The target, a LytTR family transcriptional regulator from Bacteroidales (possibly a single domain of it), posed a problem of mixed chemistry. Its binding site set flexible, positively charged arginines beside nonpolar side chains and exposed glycines, so a helical minibinder had to accommodate charge and hydrophobic surface within a small area.

Target sequence: MSEILRPEFPLGSVTYRHVRDGIFIRQDDYYRKCLYTDLLWVEASGSYSDIHLRDRSRIVVALRIGVMGRYLPASHFVRIHRSYVVSLFDIDTFVGNMLRIGDKWFPIGRLYRPGVLALLNILNYVCRSPEDGG

Starting binder: PLGLSEEEFKNLVEQIMDEYAEDILDLLEDVPTNPAGFSGGMQVLSEMTGIDQAAIESAVLDYWEEHNGSRDVEPFKEFMIDFFEEAYKNQ

In silico complex, binder last:
């Protein structure tokens, strides 16, 4: 199957643009476009990844989760655990070592926690004295 | 720093590598797209072992480059155990 979207431009930056709002995933004899805004999380399943979408459907891909993660923009998705990559935009609660998307709780892996917390825009308010101008 | 004998420290590192070696390799593989995640993971290893974070980072990055990004777990674990043992002796 040939792809019409392949970039052909040679120089240091790609001048022919890829579709940037989602990813095309093979489904038998066609490709389904999955918008990043519809992709809630990816779960590791051995050598496969389970992609969980907003409509509660699930797509299984034959890629390890680390490889699958390379197709997901780092501005929208974060690996929180060896078993999970999640949508930053869909995390609604953070407590302890857990994140929530909708009604599902996800563990944050111990080695992943500092990097994850750095990406959450947590209001870190400190009361300032008047002499600090502020 | 941890107040452990060298043998006790080796046992600690072996447990850490049994638990986290694949996570460390995952973080190494993801450095180009998630450098903050790598740095955060190395911070946790530094806290667990008392070994300087910059030293850990330099060692794993050098290993990764010298072995062309190999994900073979056992050679990596052996390297890390040797690294941590030597680093602990030099503190």
């Amino acid at each position: 199957m040939s792809e019409i979207l392949r970039p052909e431009f040679p120089l240091g930056s790609v001048t022919y643009r890829h579709v940037r709002d989602g990813i095309f995933i093979r489904q038998d004899d066609y490709y389904r476009k999955c918008l990043y805004t519809d992709l809630l999380w990816v779960e590791a399943s051995g050598s496969y990844s389970d992609i969980h979408l907003r409509d509660r459907s699930r797509i299984v891909v034959a890629l390890r989760i680390g490889v699958m993660g390379r197709y997901l923009p780092a501005s929208h998705f974060v690996r929180i655990h060896r078993s999970y990559v999640v949508s930053l935009f869909d995390i609604d609660t953070f407590v302890g070592n857990m994140l929530r998307i909708g009604d599902k709780w996800f563990p944050i892996g111990r080695l992943y926690r500092p990097g994850v917390l750095a990406l959450l825009n947590i209001l870190n308010y400190v009361c300032r004295s008047p002499e600090d101008g502020g | 720093p941890l107040g452990l004998s060298e043998e006790e420290f080796k046992n600690l590192v072996e447990q850490i590598m049994d638990e986290y070696a694949e996570d460390i390799l995952d973080l190494l593989e993801d450095v180009p797209t998630n450098p903050a995640g790598f740095s955060g993971g190395m911070q946790v290893l530094s806290e667990m072992t008392g070994i300087d974070q910059a030293a850990i980072e330099s060692a794993v990055l050098d290993y990764w480059e010298e072995h062309n990004g190999s994900r073979d777990v056992e050679p990596f674990k052996e390297f890390m155990i040797d690294f941590f043992e030597e680093a602990y002796k030099n503190q």

All structures and binding outcomes here are computed predictions, with no affinity measurements behind them.

In the starting design, the binder's first helix formed salt bridges from Glu22 and Asp23 to target Arg82, from Asp26 to Arg79, and from Glu29 to Arg64 and Arg70. Binder Tyr20, Leu27, Val44 and Leu45 surrounded target Leu111. This design was the first lead, and each variant was built from and compared with the current lead. Replacements always refer to the binder.

## Variant 1

Gly40→Ala, Gly41→Phe, Met48→Glu and Arg71→Tyr made predicted binding much weaker. No reliable complex emerged. Gly41, in the second helix, had formed a backbone hydrogen bond with target Leu111, and a phenyl ring may not have fitted so close, although any of the replacements could have contributed.

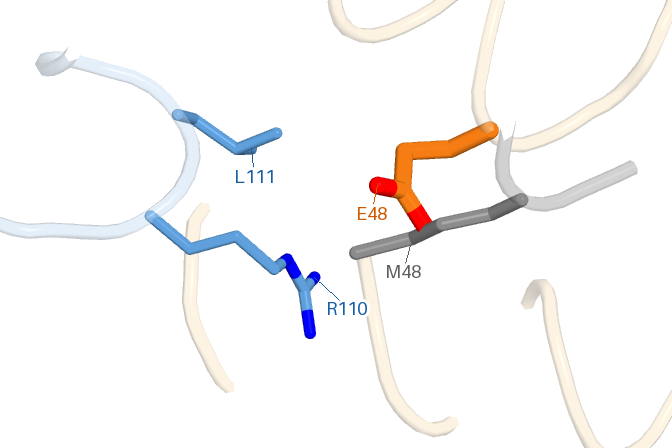
Met48→Glu beside target Arg110 and Leu111, with the old side chain gray, the new one orange and target residues blue. Throughout, dashed lines are the polar contacts of just the one model drawn; the text counts only contacts that most of the models share.

## Variant 2

Asp26→Met, Leu27→Thr, Ala36→Ile and Arg71→Ile were strongly disfavored by the calculation. Met26 lay against target Arg79 and Arg82 but could not preserve the salt bridge to Arg79. The shorter Thr27 kept target Tyr112 and lost Leu111. These losses plausibly outweighed Ile71's packing against target Arg64, while Ile36 only grazed the surface.

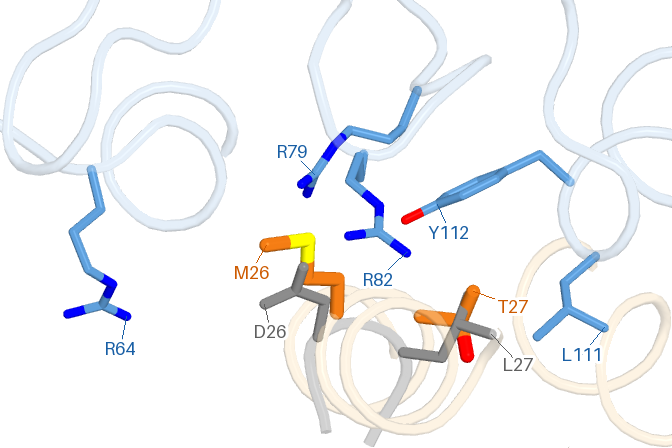
Asp26→Met and Leu27→Thr near target Arg79, Arg82, Leu111 and Tyr112.

## Variant 3

With Leu12→Phe, Tyr20→Phe, Pro32→Ala and Gly40→Ser, predicted binding was far weaker. The binder could not be placed with confidence. Tyr20 had rested on target Arg110 and Leu111, Gly40 had skimmed the surface, and the other positions had lacked stable contacts. Those contacts did not explain so large a loss.

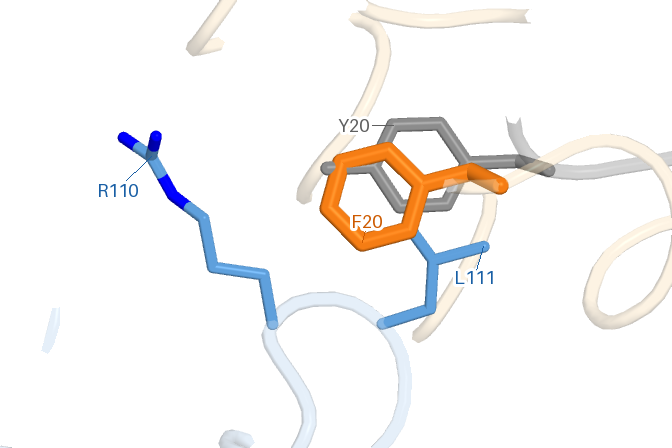
Tyr20→Phe beside target Arg110 and Leu111.

## Variant 4

The calculation strongly disfavored Ile24→Trp, Asp30→Glu, Gly41→Lys and Met48→Phe. It gave no dependable binding geometry. Ile24 and Gly41 had both bordered target Leu111, so larger side chains may have crowded it, and lysine also brought positive charge toward an arginine-rich surface.

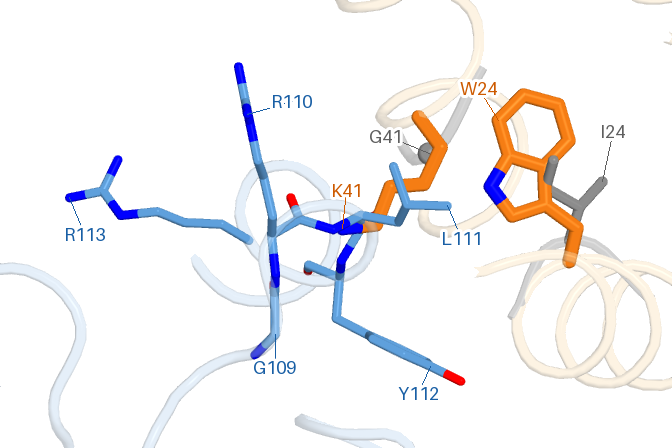
Gly41→Lys and Ile24→Trp, overlaid on the lead's pose, near target Arg110, Leu111 and Tyr112.

## Variant 5

Glu29→Lys, Asp30→Asn, Thr33→Asn and Leu45→Arg gave much weaker predicted binding. The arrangement of the complex was uncertain. Lys29 reversed a charge that had paired with target Arg64 and Arg70, and Arg45 put a cation where leucine had covered target Leu111. Either was a plausible liability.

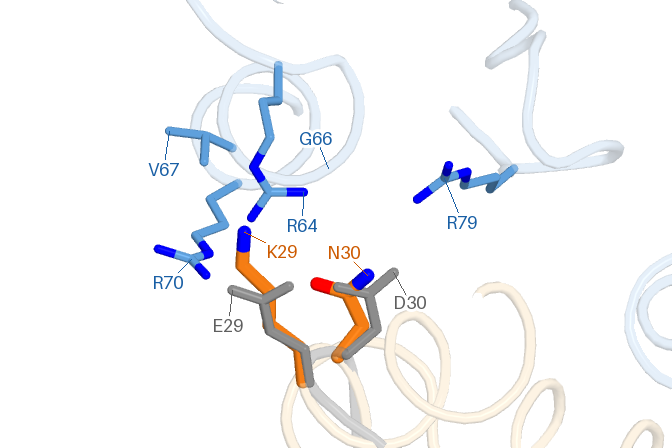
Glu29→Lys and Asp30→Asn, overlaid on the lead's pose, near target Arg64, Arg70 and Arg79.

## Variant 6

Asp23→Met, Glu29→Tyr and Gly40→Leu were heavily disfavored by the calculation. No convincing complex formed. The discarded carboxylates had engaged target Arg82, Arg64 and Arg70, so charge pairing at both ends of the acidic stretch was presumably lost.

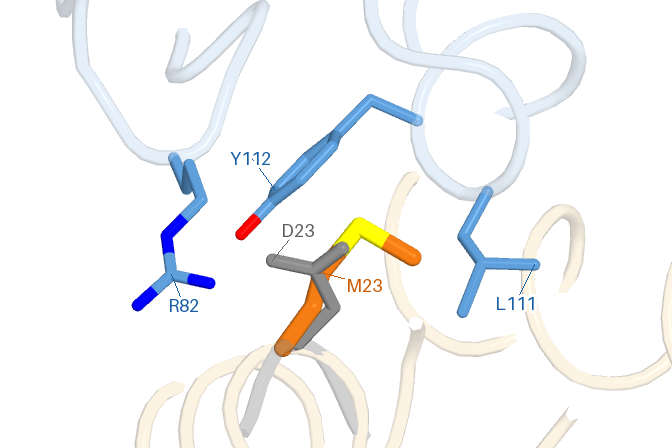
Asp23→Met, overlaid on the lead's pose, near target Arg82, Leu111 and Tyr112.

## Variant 7

Predicted binding became far weaker with Glu22→Arg, Gln43→Glu and Leu45→Asn. Position 22 exchanged a salt bridge with target Arg82 for a nearby like charge, and polar Asn45 scarcely reached target Leu111. Glu43, like the glutamine, only brushed target Pro114. A new backbone hydrogen bond between binder Glu19 and Arg82 apparently did not compensate.

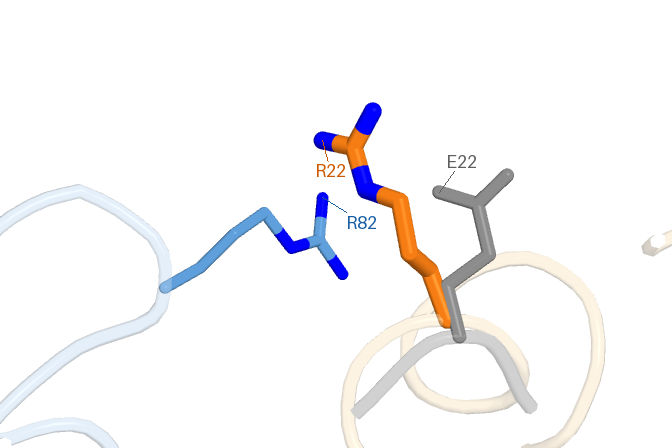
Glu22→Arg beside target Arg82.

## Variant 8

Tyr20→Leu, Glu29→Gln and Gly40→Gln left predicted binding essentially unchanged, and the current lead was kept. Leu20 held target Leu111 but not Arg110, Gln29 lay against target Arg64 without its salt bridges, and Gln40 remained peripheral.

Binder Gly41 lost its hydrogen bond and Val44 its contact with Arg110. However, binder Glu19 paired with Arg110, Asp30 paired with Arg64, and Asp26 switched from target Arg79 to Arg82. Neighboring acids thus seemed able to cover for a missing one.

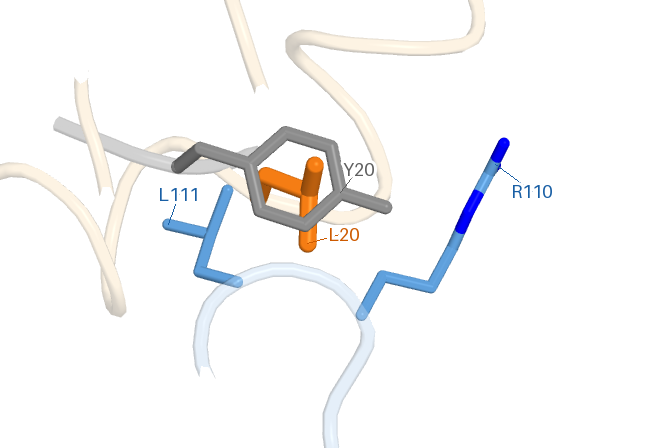
Tyr20→Leu beside target Arg110 and Leu111.

## Variant 9

Pro32→Asp, Gly41→Ala and Met48→Glu made predicted binding stronger, and all were carried forward. Glu48 turned a packing contact with target Arg110 into a salt bridge. Ala41 packed its methyl group against target Leu111 in place of the backbone hydrogen bond, while Asp32 had no stable partner.

Binder Glu19 and Asp23 gained hydrogen bonds to target Arg82 and Tyr112, respectively, and Gln43 settled against target Pro114, although Glu22 lost its salt bridge. Since variant 1 also contained Glu48, its loss probably arose from the accompanying replacements.

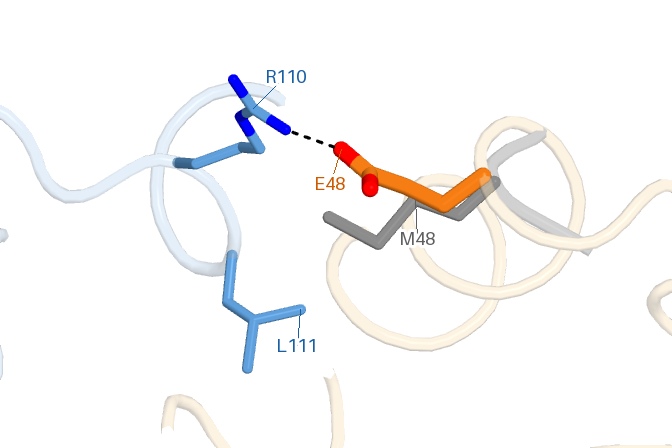
Met48→Glu beside target Arg110 and Leu111.

## Variant 10

Ile16→Met, Ala41→Phe and Thr49→Val made predicted binding much weaker. The complex was no longer well defined. Only position 41 had been in steady contact, against target Leu111. Together with variants 1 and 4, this suggested room for a methyl group but little more.

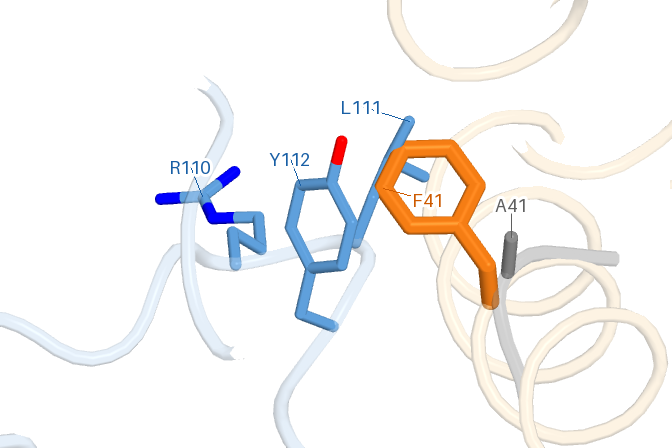
Ala41→Phe, overlaid on the lead's pose, near target Arg110, Leu111 and Tyr112.

## Variant 11

Asp30→Met, Thr33→Ile, Glu78→Ser and Phe84→Leu were favored by the calculation, giving a new lead. Met30 gave up a salt bridge with target Arg70 to lie across Gly66, Gly69 and Arg70. Ile33 packed against that same arginine, whereas threonine had only grazed target Ala74.

Binder Asp32 now paired with Arg70, and Glu29 exchanged its salt bridge there for a backbone hydrogen bond. Nonpolar groups probably suited the exposed glycines and the arginine's aliphatic stem. Positions 78 and 84, in the fourth helix, made no steady target contact, though indirect effects remained possible.

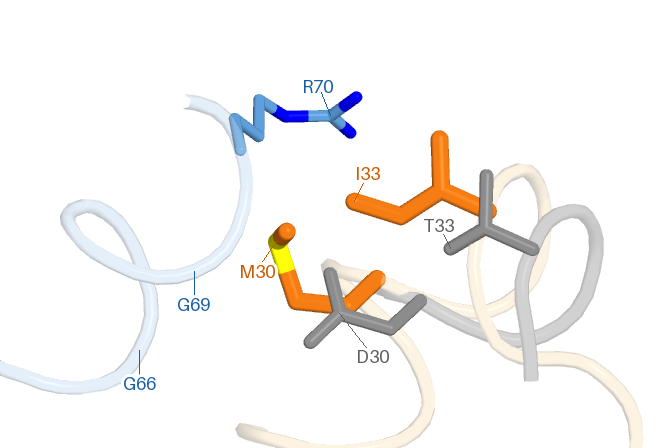
Asp30→Met and Thr33→Ile near target Gly66, Gly69 and Arg70.

## Variant 12

The calculation strongly disfavored Tyr20→Phe, Gly40→Ser and Val44→Glu. No trustworthy placement was found. Val44 had packed against target Arg110, Leu111 and Pro114, where burying a carboxylate would probably be costly. The other replacements had also appeared in variant 3, however, so Glu44 could not be singled out.

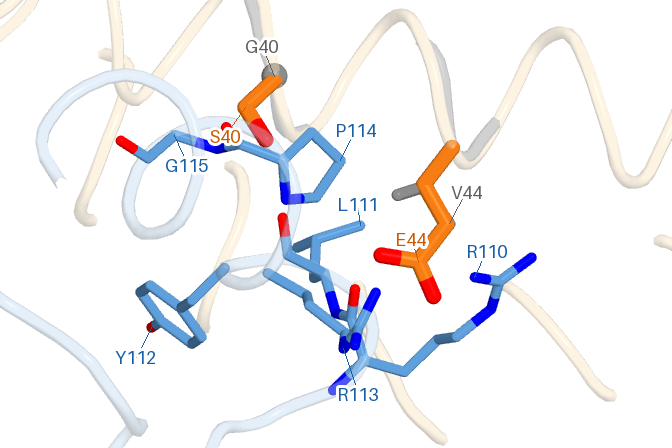
Val44→Glu and Gly40→Ser, overlaid on the lead's pose, near target Arg110, Leu111, Pro114 and Gly115.

## Variant 13

Asp26→Gln, Gly40→Leu and Arg71→Glu yielded far weaker predicted binding. The binder's position was unresolved. Gln26 removed the charge that had paired with target Arg79, and Leu40 added bulk near target Leu111. Glu71, in a loop, might have been expected to complement target Arg64, but did not rescue the combination.

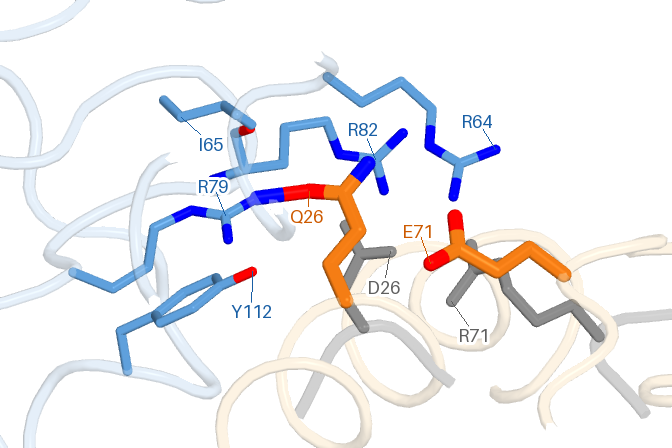
Asp26→Gln and Arg71→Glu near target Arg64, Arg79 and Arg82.

## Variant 14

For Tyr20→Gln, Asp32→Glu and Arg71→Thr, predicted binding was much weaker. Gln20 kept target Leu111 but lost Arg110, and Thr71 no longer reached target Arg64. Despite retaining its charge, Glu32 lost the salt bridge to target Arg70, and binder Glu29's hydrogen bond there also disappeared. Side-chain length may therefore have mattered at position 32.

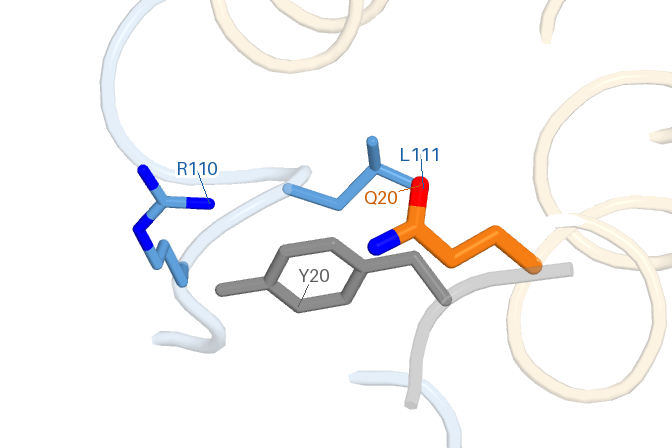
Tyr20→Gln beside target Arg110 and Leu111.

## Variant 15

Ala36→Ile, Ser58→Asp and Val60→Ala gave stronger predicted binding and were retained. Ile36 packed against target Gly115, which alanine had hardly reached, plausibly filling the space above a residue with no side chain. Binder Tyr20 lost contact with target Arg110, and Met30 with Gly66.

The third-helix replacements had no stable target partners. Ile36 was the only direct gain, but it was never tested alone and had not rescued variant 2.

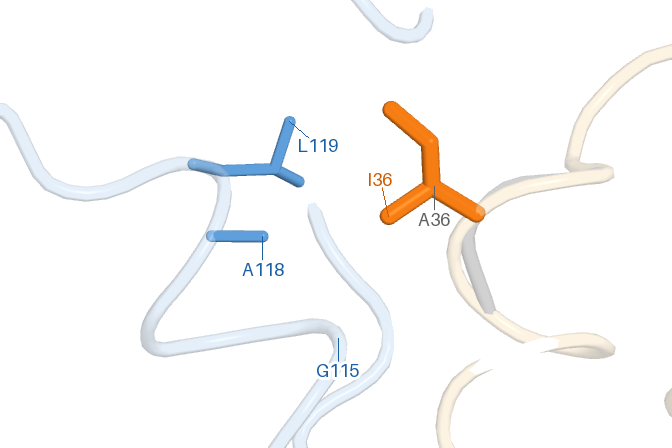
Ala36→Ile near target Gly115, Ala118 and Leu119.

## Variant 16

Tyr20→Trp, Ile36→Pro and Glu48→Phe were disfavored by the calculation. Trp20 reached target Arg110 as well as Leu111, but Phe48 kept only packing against Arg110 and forfeited the salt bridge. Pro36 largely withdrew from target Gly115. The added aromatic surface apparently did not repay these losses.

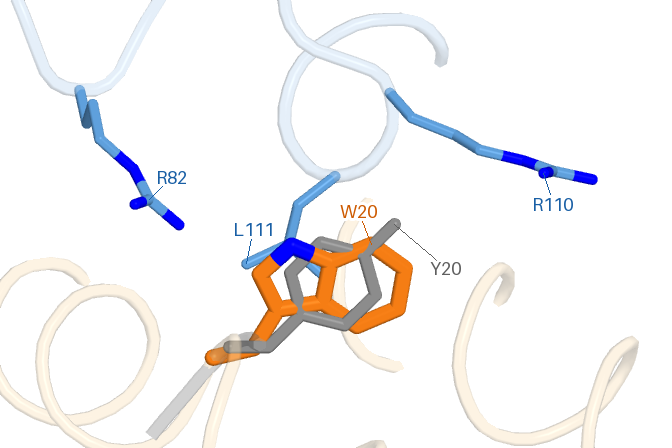
Tyr20→Trp near target Arg82, Arg110 and Leu111.

## Variant 17

Ile24→Val, Leu27→His, Ala41→Gly and Val44→Met made predicted binding far weaker. His27 kept target Tyr112 and gained packing and a hydrogen bond to the backbone of Leu111. However, Gly41, like Val24, scarcely contacted Leu111, and Met44 lost target Arg110. Binder Glu19 lost its salt bridge, and Asp23 and Met30 lost packing contacts, suggesting a wider loosening.

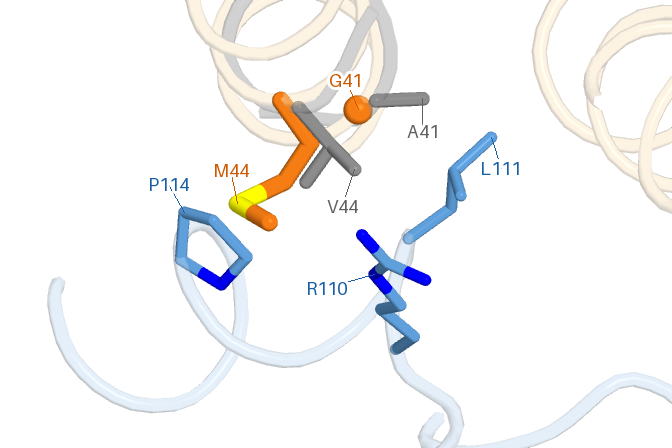
Val44→Met and Ala41→Gly near target Arg110, Leu111 and Pro114.

## Variant 18

Predicted binding was weaker with Glu19→Asp, Val44→Met, Glu48→Asp and Arg71→Glu. Asp19 kept its backbone hydrogen bond with target Arg82 but lost the salt bridge. Asp48 still paired with target Arg110 but no longer packed against it, and Met44 lost target Pro114.

Glu71 did form a salt bridge with target Arg64, and binder Ile24 and Ile36 gained contacts with Leu111 and Leu119, respectively. These gains seemed insufficient to offset the shorter acids and altered packing.

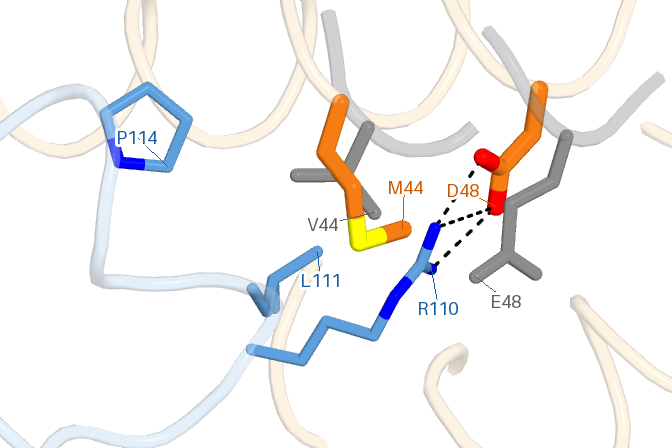
Val44→Met and Glu48→Asp near target Arg110, Leu111 and Pro114.

## Variant 19

Asp32→Phe, Ile33→Lys and Arg71→Met were strongly disfavored by the calculation. No reliable complex was obtained. Phe32 removed the acid paired with target Arg70, and Lys33 placed a cation where isoleucine had covered Gly69 and Arg70, probably making that region repulsive.

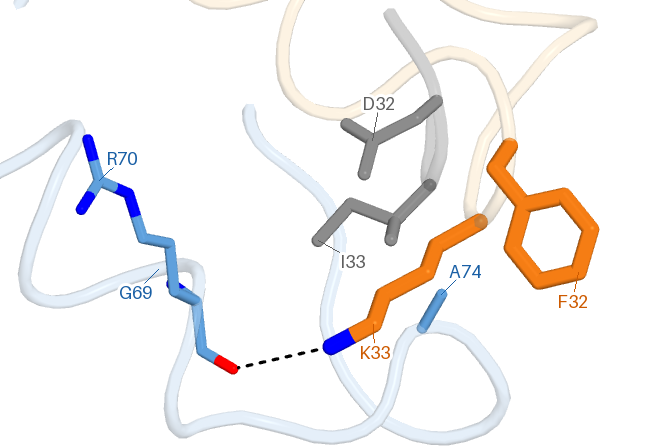
Ile33→Lys and Asp32→Phe near target Gly69, Arg70 and Ala74.

## What the predictions favored

The best design was variant 15, which also carried the replacements of variants 9 and 11. Its interface was modelled with confidence, and its predicted binding was much stronger than that of the starting design.

Final binder: PLGLSEEEFKNLVEQIMDEYAEDILDLLEMVDINPIGFSGAMQVLSEETGIDQAAIEDAALDYWEEHNGSRDVEPFKSFMIDFLEEAYKNQ

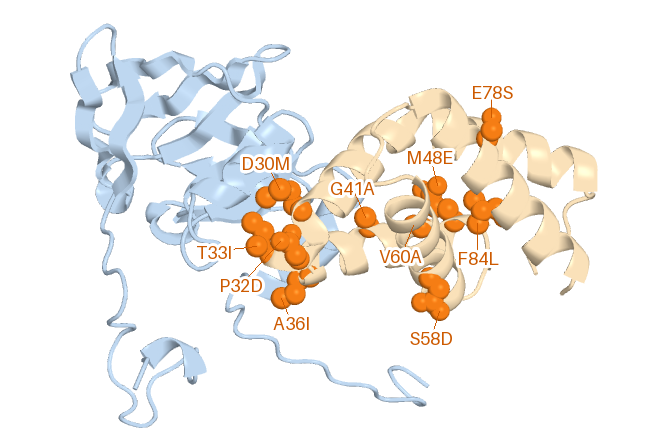
The final complex, with the target pale blue, the binder pale orange and side chains that differ from the start as orange spheres.

Because replacements were always grouped, preferences at individual positions remained inferences. The predictions favored acids of suitable length facing the target's arginines: binder Glu19 and Asp23 at Arg82, Asp26 at Arg79 and Arg64, Glu29 at Arg64, Asp32 at Arg70, and Glu48 at Arg110.

They also favored closely fitted nonpolar surface. Binder Tyr20, Ala41 and Val44 enclosed target Leu111, Leu27 met Tyr112, and Gln43 and Val44 covered Pro114. Binder Met30 and Ile33 lay over target Gly69 and Arg70, and Ile36 over Gly115.

The features to avoid, as judged by the calculation, were bulk at binder position 41, polar or charged replacements at 27, 44 and 45, new positive charges facing the arginines, and the loss of acids whose role no neighbor could assume.